Mutating a minibinder against bacterial ribosomal protein bL21

The starting design is a 68-residue minibinder that lays its first helix and first strand against strands and loops of bL21, a protein of the bacterial large ribosomal subunit. All structures and binding effects here are inferred by computation, not observed.

Target: MTESRYAVIEAQGLQYRVAKEEEHILPHMGAEPGQEVTFDRVLLIADGKGVKIGQPLVEGASVKVQVLGTERGPKIQVGVYKRRKKYRRKIGYRDTLTRVKILDIRG

Starting design: DEIEERILQGVDMFFDEQEKNPNIRARITLIELNGENILRFSQYLIDEEDPDGEVLYMQIDINLDASQ

Modelled complex:
């Protein structure tokens, strides 16, 4: 493994700089803890030898992660939306986020 | 190679801020302008109450075809 190898991936419209063994918090994925997920939208791969830039994606590249579990996002302020009736439907929810560990960067 | 160093600096600068502040989103886009390939780095501020309310905060372009 070359020093400082990482990738920039796109998942659910958001981009993340990731490296092997790092943990990241991503939007809800509906995956179970222990499940492995592969992201195939890799925009950039860097290592000590150079940089690969996707056009728009790096062909043949992928990032495999393992789902570690589900986390709740920040508490939502409940009182602000009383002025907007339809907003009250968002009162009792919280953002569900997925923690993953980066297993492998191919490409 | 100077272009590659600028790319790596851009990734570090833009994505370091995303890791520090959950309301900032970094984005890389490859764009063709006037026949040249441009790697665009963008940062957006995200409104947690309105996810469609992203505001462009900072943007830099690196011309991948520029003569160095």
């Amino acid at each position: 493994m070359t020093e400082s190898r990482y990738a920039v991936i796109e998942a659910q419209g958001l981009q993340y700089r990731v490296a092997k063994e790092e943990e990241h918090i991503l939007p809800h994925m509906g995956a179970e803890p222990g499940q492995e997920v592969t992201f195939d939208r890799v925009l950039l791969i860097a290592d000590g030898k150079g940089v690969k830039i996707g056009q728009p994606l790096v062909e043949g590249a992928s990032v495999k992660v393992q789902v570690l579990g589900t986390e709740r996002g920040p508490k939502i302020q409940v009182g602000v939306y009383k002025r907007r009736k339809k907003y009250r439907r968002k009162i009792g929810y919280r953002d569900t986020l997925t923690r993953v560990k980066i297993l492998d960067i191919r490409g | 190679d100077e272009i590659e160093e600028r790319i790596l600096q851009g990734v570090d600068m833009f994505f370091d801020e995303q890791e520090k502040n959950p309301n900032i989103r970094a984005r890389i886009t490859l764009i063709e302008l006037n026949g040249e390939n441009i790697l665009r780095f963008s940062q957006y501020l995200i409104d947690e109450e309105d996810p469609d309310g992203e505001v462009l905060y900072m943007q830099i372009d690196i011309n991948l075809d520029a003569s160095q």

On the binder's helix, Phe15 rests on target Val8, Gln15, Tyr16 and Arg17, while Asp12, Asp16 and Glu19 form salt bridges with that arginine. Binder Ile28 makes a backbone hydrogen bond to target Gln15, and binder Ile7, Leu39 and Leu64 gather around target Ile53. Each design below mutates the parent, meaning the best binder so far.

Mutating leucine 8 to phenylalanine and arginine 27 to tyrosine leaves the predicted stability of the complex about unchanged. Position 8 shifts from target Val51 to Ala46, and binder Ile7 loses target Ile53. Tyr27 keeps contact with target Gln15 but gives up the salt bridge to Glu10 and the hydrogen bond to Gly13's backbone. The parent stays.

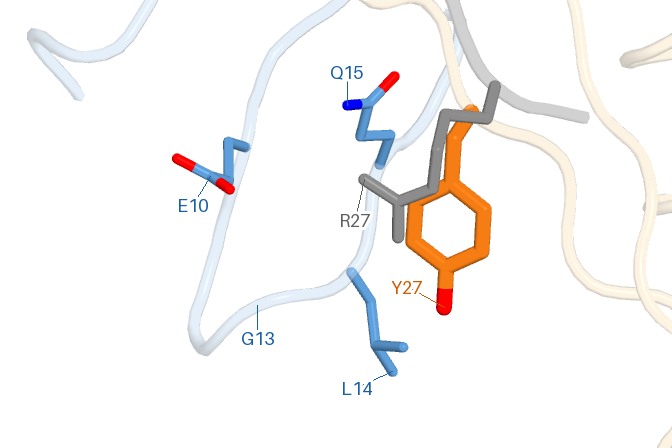
Arginine 27 to tyrosine near target Glu10, Gly13 and Gln15, with the old side chain gray, the new one orange and target residues blue. These views use one predicted model apiece and draw its polar contacts as dashes; some don't hold up in repeat predictions, and the text doesn't count them.

Leucine 8 to arginine with leucine 30 to tyrosine boosts predicted affinity. Arg8 still lies against target Val51, and its tip adds hydrogen bonds to the backbone of Asp47 and Gly50, which leucine cannot make. Tyr30 keeps the contact with target Gln55, and binder Glu4 now meets target Gly50. Both mutations carry forward as the new parent.

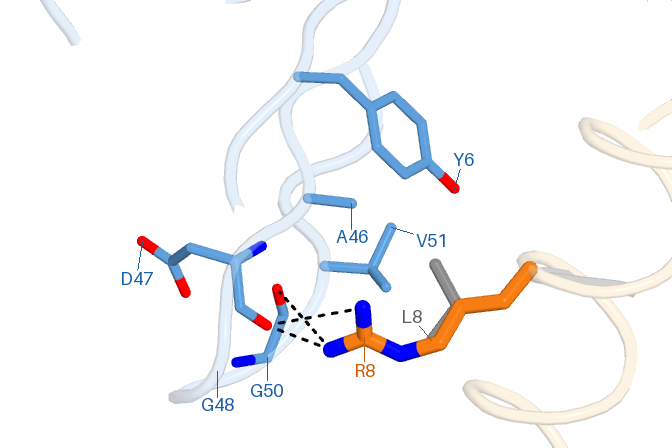
Leucine 8 to arginine near target Asp47, Gly50 and Val51.

With glutamate 49 to tryptophan and leucine 64 to glutamine, the binder is predicted to fall far short of the parent. No reliable pose emerges. The parent's Glu49 only grazes target Lys82 and Arg83, whereas Leu64 covers target Ile53, so a polar group at that hydrophobic contact may be responsible.

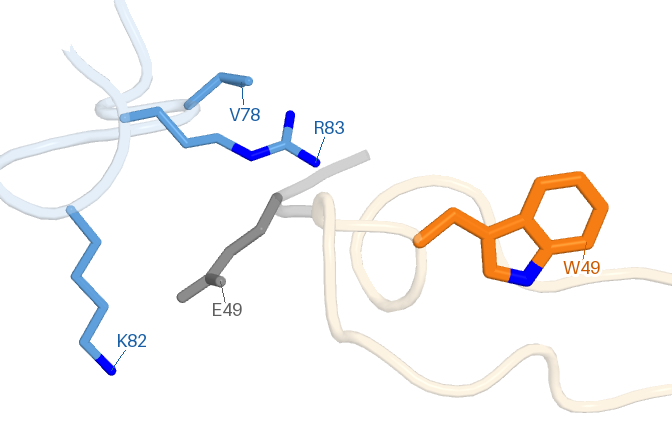
Glutamate 49 to tryptophan, laid onto the parent's pose near target Lys82 and Arg83.

If glutamate 4 goes to aspartate and isoleucine 7 to glutamine, the binder is expected to bind much less strongly. Its placement is uncertain. Shortening position 4 could withdraw it from target Gly50 and Val51, and glutamine probably suits target Ile53 less well than isoleucine does.

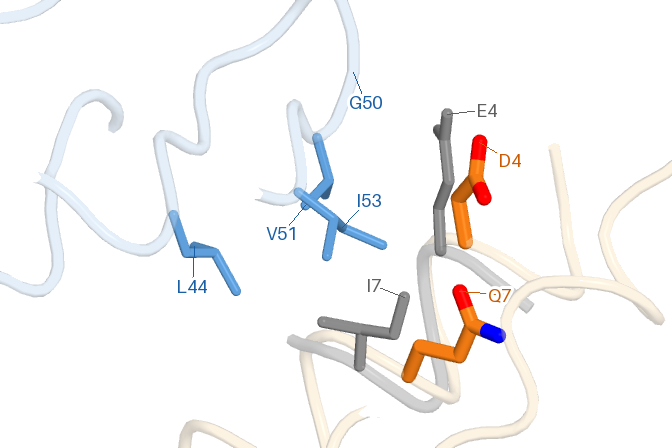
Glutamate 4 to aspartate and isoleucine 7 to glutamine, on the parent's pose near target Val51 and Ile53.

Valine 11 to leucine with phenylalanine 15 to histidine greatly destabilizes the modelled complex. There is no dependable structure to inspect. Leucine may crowd valine's place against target Tyr6 and Arg17, while the smaller, more polar histidine may cover Phe15's site poorly.

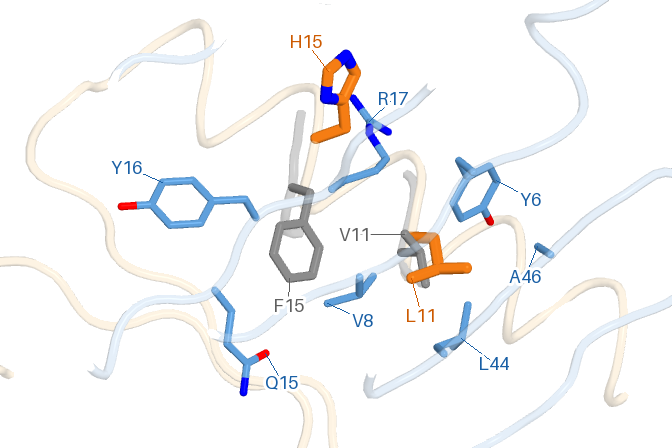
Valine 11 to leucine and phenylalanine 15 to histidine, on the parent's pose near target Tyr6, Val8 and Arg17.

Aspartate 16 to tryptophan with arginine 25 to isoleucine spares predicted affinity. Trp16 finds no steady partner, and salt bridges disappear from binder positions 16 and 19 to target Arg17 and from binder Arg27 to target Glu10. Ile25 settles on target Leu14, which arginine only brushes, perhaps compensating. Neither mutation is kept.

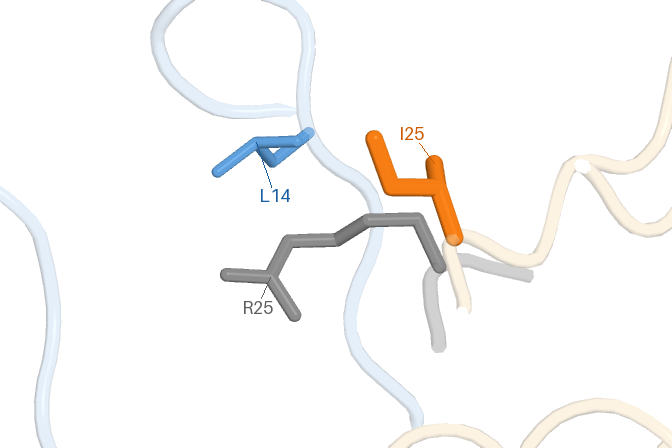
Arginine 25 to isoleucine beside target Leu14.

With phenylalanine 15 to tyrosine and aspartate 16 to histidine, the binder is predicted to underperform the parent. Tyr15 retains the ring's contacts and adds a hydrogen bond to target Gln15, but His16 loses the salt bridge to target Arg17. The cost may lie in that loss or in accommodating the hydroxyl.

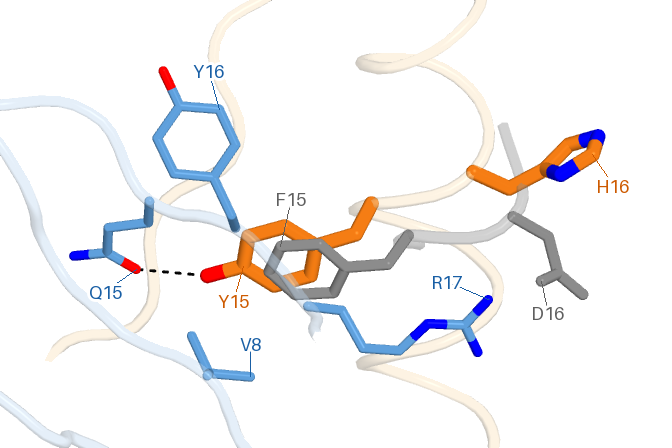
Phenylalanine 15 to tyrosine and aspartate 16 to histidine near target Gln15 and Arg17.

If glutamate 19 goes to aspartate and alanine 26 to valine, weaker binding is expected. Asp19 still pairs with target Arg17, and position 26 still only skims target Gln15. The effect may be indirect, as neighbouring binder Arg27 loses target Glu10, Gly13 and Gln15.

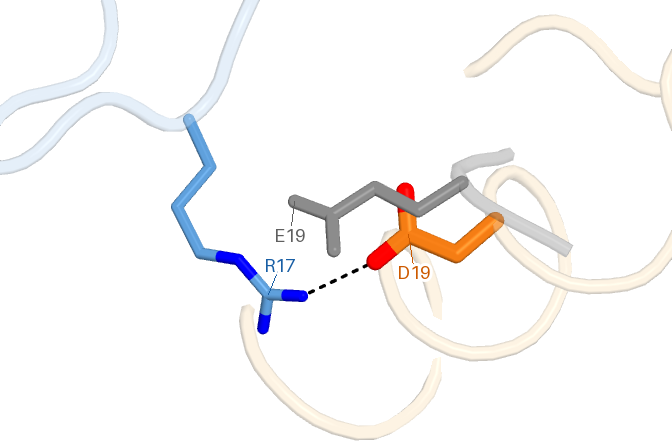
Glutamate 19 to aspartate beside target Arg17.

Valine 11 to aspartate with phenylalanine 15 to threonine severely destabilizes the modelled complex. The binder cannot be placed reliably. A charge where valine meets target Tyr6, together with removal of the ring over target Val8, plausibly breaks up the hydrophobic centre of the interface.

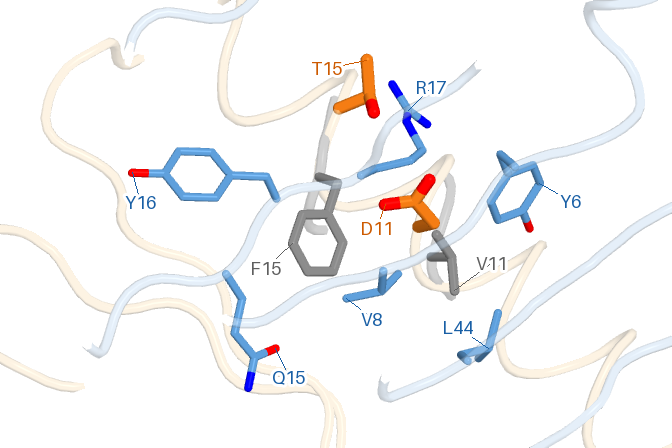
Valine 11 to aspartate and phenylalanine 15 to threonine, on the parent's pose near target Tyr6, Val8 and Arg17.

Glutamate 19 to asparagine with glutamate 49 to arginine has little effect on predicted affinity. Asn19 scarcely reaches target Arg17, suggesting that this salt bridge is dispensable while binder Asp12 and Asp16 remain. Position 49 loses its faint contact with target Lys82 and Arg83. The parent stays.

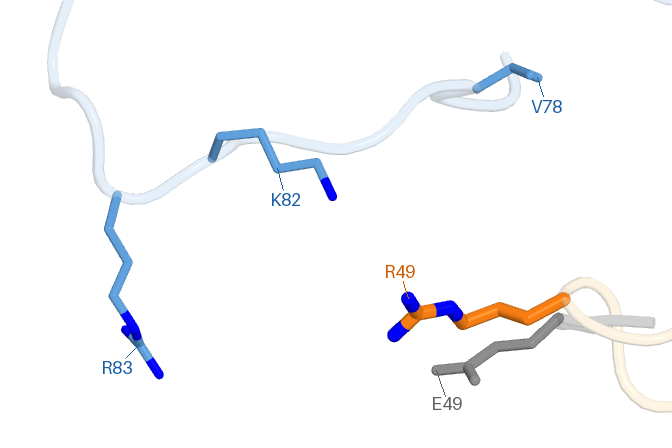
Glutamate 49 to arginine near target Lys82 and Arg83.

With arginine 8 to leucine and aspartate 50 to glycine, the binder is predicted to perform like the parent. Leu8 keeps target Val51 but loses the hydrogen bonds to Asp47 and Gly50, so these appear inessential. Binder position 50 has no steady target contact either way. Neither mutation carries forward.

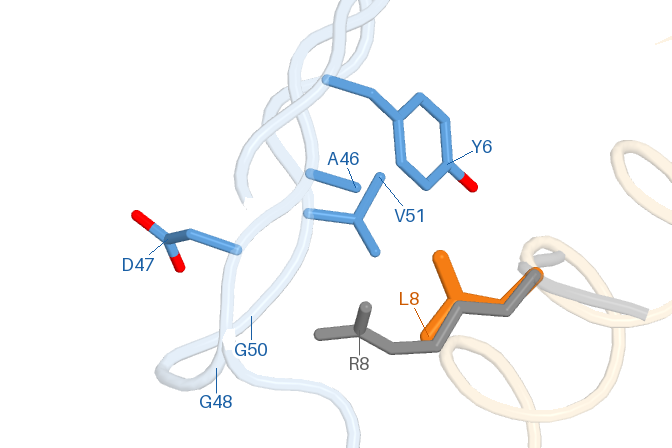
Arginine 8 to leucine near target Asp47, Gly50 and Val51.

If arginine 27 goes to tyrosine and isoleucine 28 to methionine, binding is expected to be about as strong. Tyr27 again drops the links to target Glu10 and Gly13. Met28 preserves isoleucine's packing against target Val8, Leu43 and Leu44 and its backbone bond to Gln15, and binder Arg25 gains target Leu14. The parent is retained.

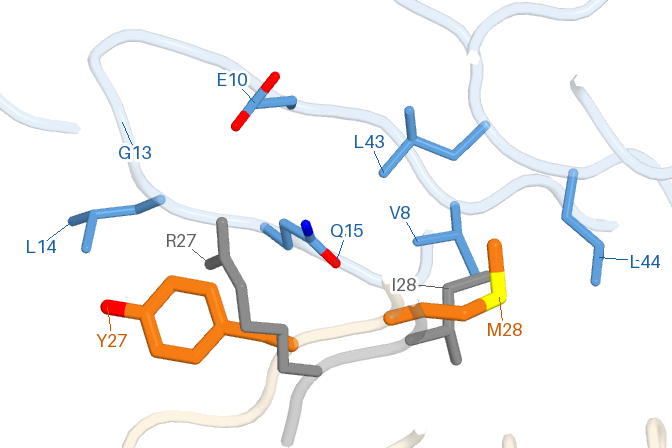
Arginine 27 to tyrosine and isoleucine 28 to methionine near target Val8, Glu10 and Gln15.

Aspartate 12 to glutamine with glutamate 49 to tyrosine sharply destabilizes the computed complex. No trustworthy pose results. Because Glu49 hardly meets the target, losing Asp12's salt bridge to target Arg17 is a plausible cause, though the pair cannot be separated.

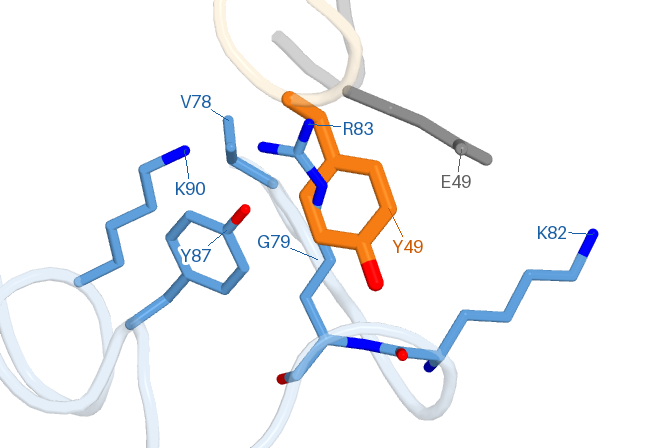
Glutamate 49 to tyrosine, on the parent's pose near target Lys82, Arg83 and Tyr87.

Isoleucine 7 to valine with leucine 39 to isoleucine preserves predicted affinity. Val7 still touches target Ile53, while Ile39 loosens from it, and target Leu44 exchanges binder Ile28 for binder Val11. The patch seems to tolerate modest hydrophobic swaps, but neither is kept.

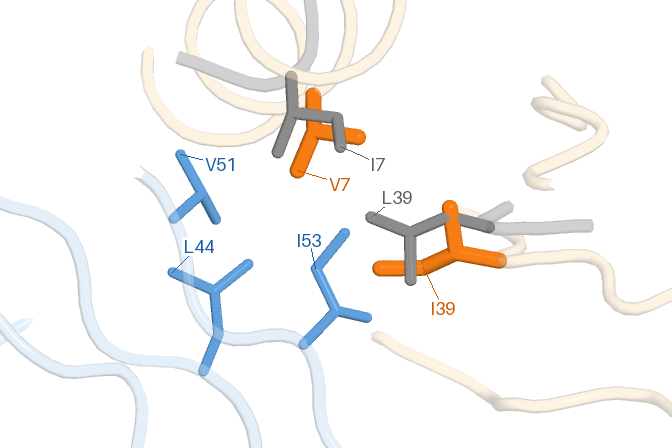
Isoleucine 7 to valine and leucine 39 to isoleucine near target Leu44 and Ile53.

With arginine 8 to leucine and aspartate 61 to glycine, the binder is predicted to do far worse than the parent. Its pose is unresolved. Leu8 is tolerated in earlier designs, so suspicion falls on Gly61. Asp61 has no steady target contact, but a flexible glycine could weaken the binder's third strand.

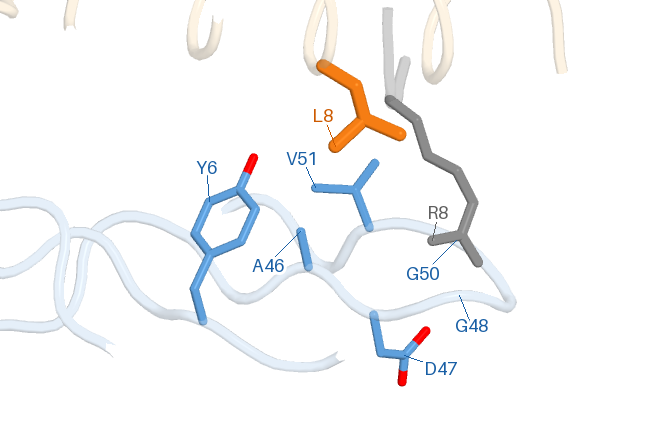
Arginine 8 to leucine near target Asp47, Gly50 and Val51.

If methionine 13 goes to tyrosine and asparagine 37 to arginine, stronger binding is expected. Position 13 makes no steady target contact before or after. Arg37 newly brushes target Gln55, and binder Tyr30 gains a hydrogen bond to that residue, so the benefit may be indirect. This design becomes the parent.

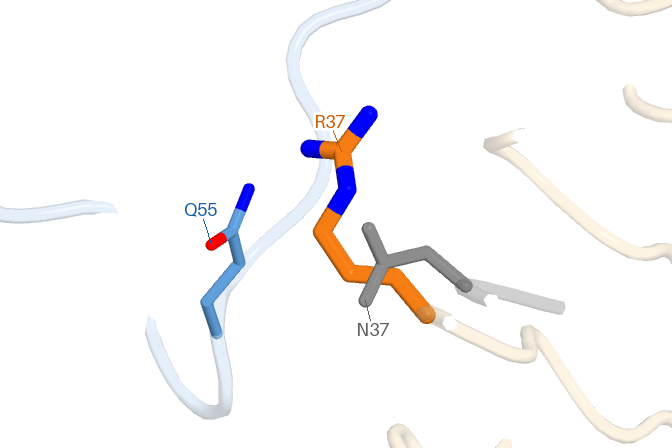
Asparagine 37 to arginine beside target Gln55.

Isoleucine 7 to tyrosine with leucine 64 to asparagine greatly destabilizes the predicted complex. Tyr7 reaches target Val51 as well as Ile53, but Asn64 leaves Ile53, and binder Tyr30 loses its hydrogen bond to target Gln55. The larger ring apparently cannot replace the aliphatic cluster.

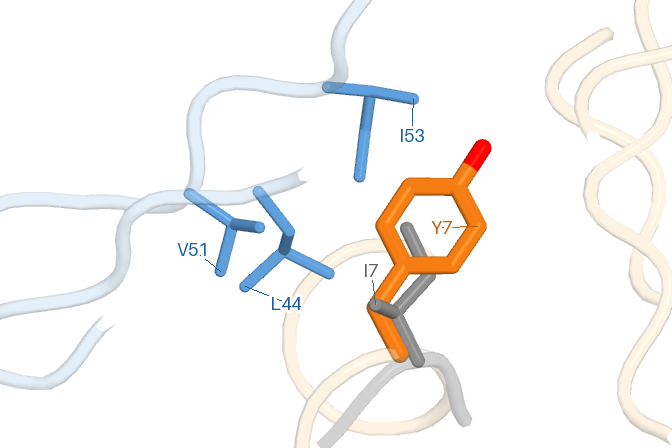
Isoleucine 7 to tyrosine near target Val51 and Ile53.

Aspartate 16 to isoleucine with glutamate 49 to arginine badly compromises predicted affinity. No convincing pose is found. Ile16 cannot form a salt bridge with target Arg17, and Arg49 puts positive charge near target Arg83. Yet losing Asp16 and adding Arg49 are each tolerated in another design, so contacts do not fully explain the drop.

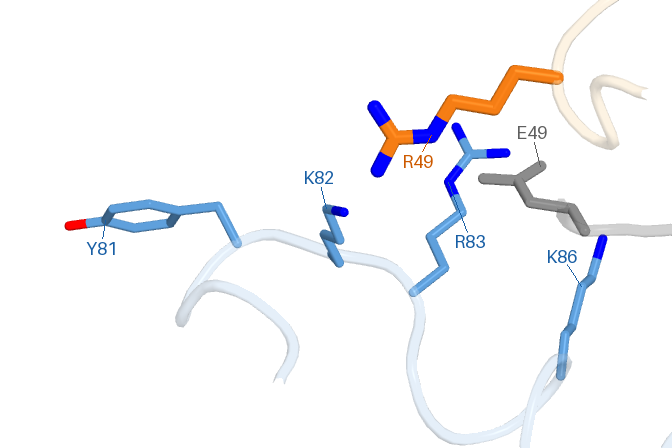
Glutamate 49 to arginine, on the parent's pose near target Lys82 and Arg83.

The best design combines leucine 8 to arginine, methionine 13 to tyrosine, leucine 30 to tyrosine and asparagine 37 to arginine. It has a confidently modelled interface and is predicted to bind far better than the starting design.

Final design: DEIEERIRQGVDYFFDEQEKNPNIRARITYIELNGERILRFSQYLIDEEDPDGEVLYMQIDINLDASQ

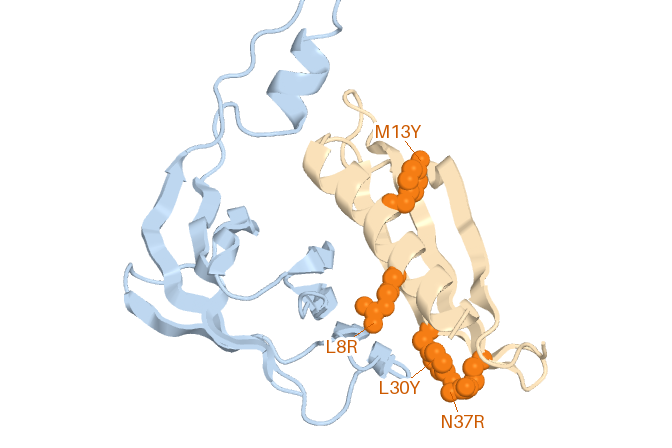
The final complex, with the target pale blue, the binder pale orange and side chains that differ from the start as orange spheres.

The predictions favor a hydrophobic centre on the binder: Val11 against target Tyr6, Phe15 and isoleucine or methionine at 28 against target Val8, and aliphatic residues at 7, 39 and 64 around target Ile53. They also favor acids facing target Arg17, with binder Asp12 apparently harder to replace than Glu19, and Asp16 dependent on context. At the edges, the best model has binder Tyr30 and Arg37 by target Gln55 and binder Arg8 reaching target Glu3 and Asp47, although positions 8 and 27 accept alternatives. Since all mutations come in pairs, single-position advice is tentative, but the predictions disfavor polar replacements at binder positions 7, 11, 15 and 64, and glycine in the third strand.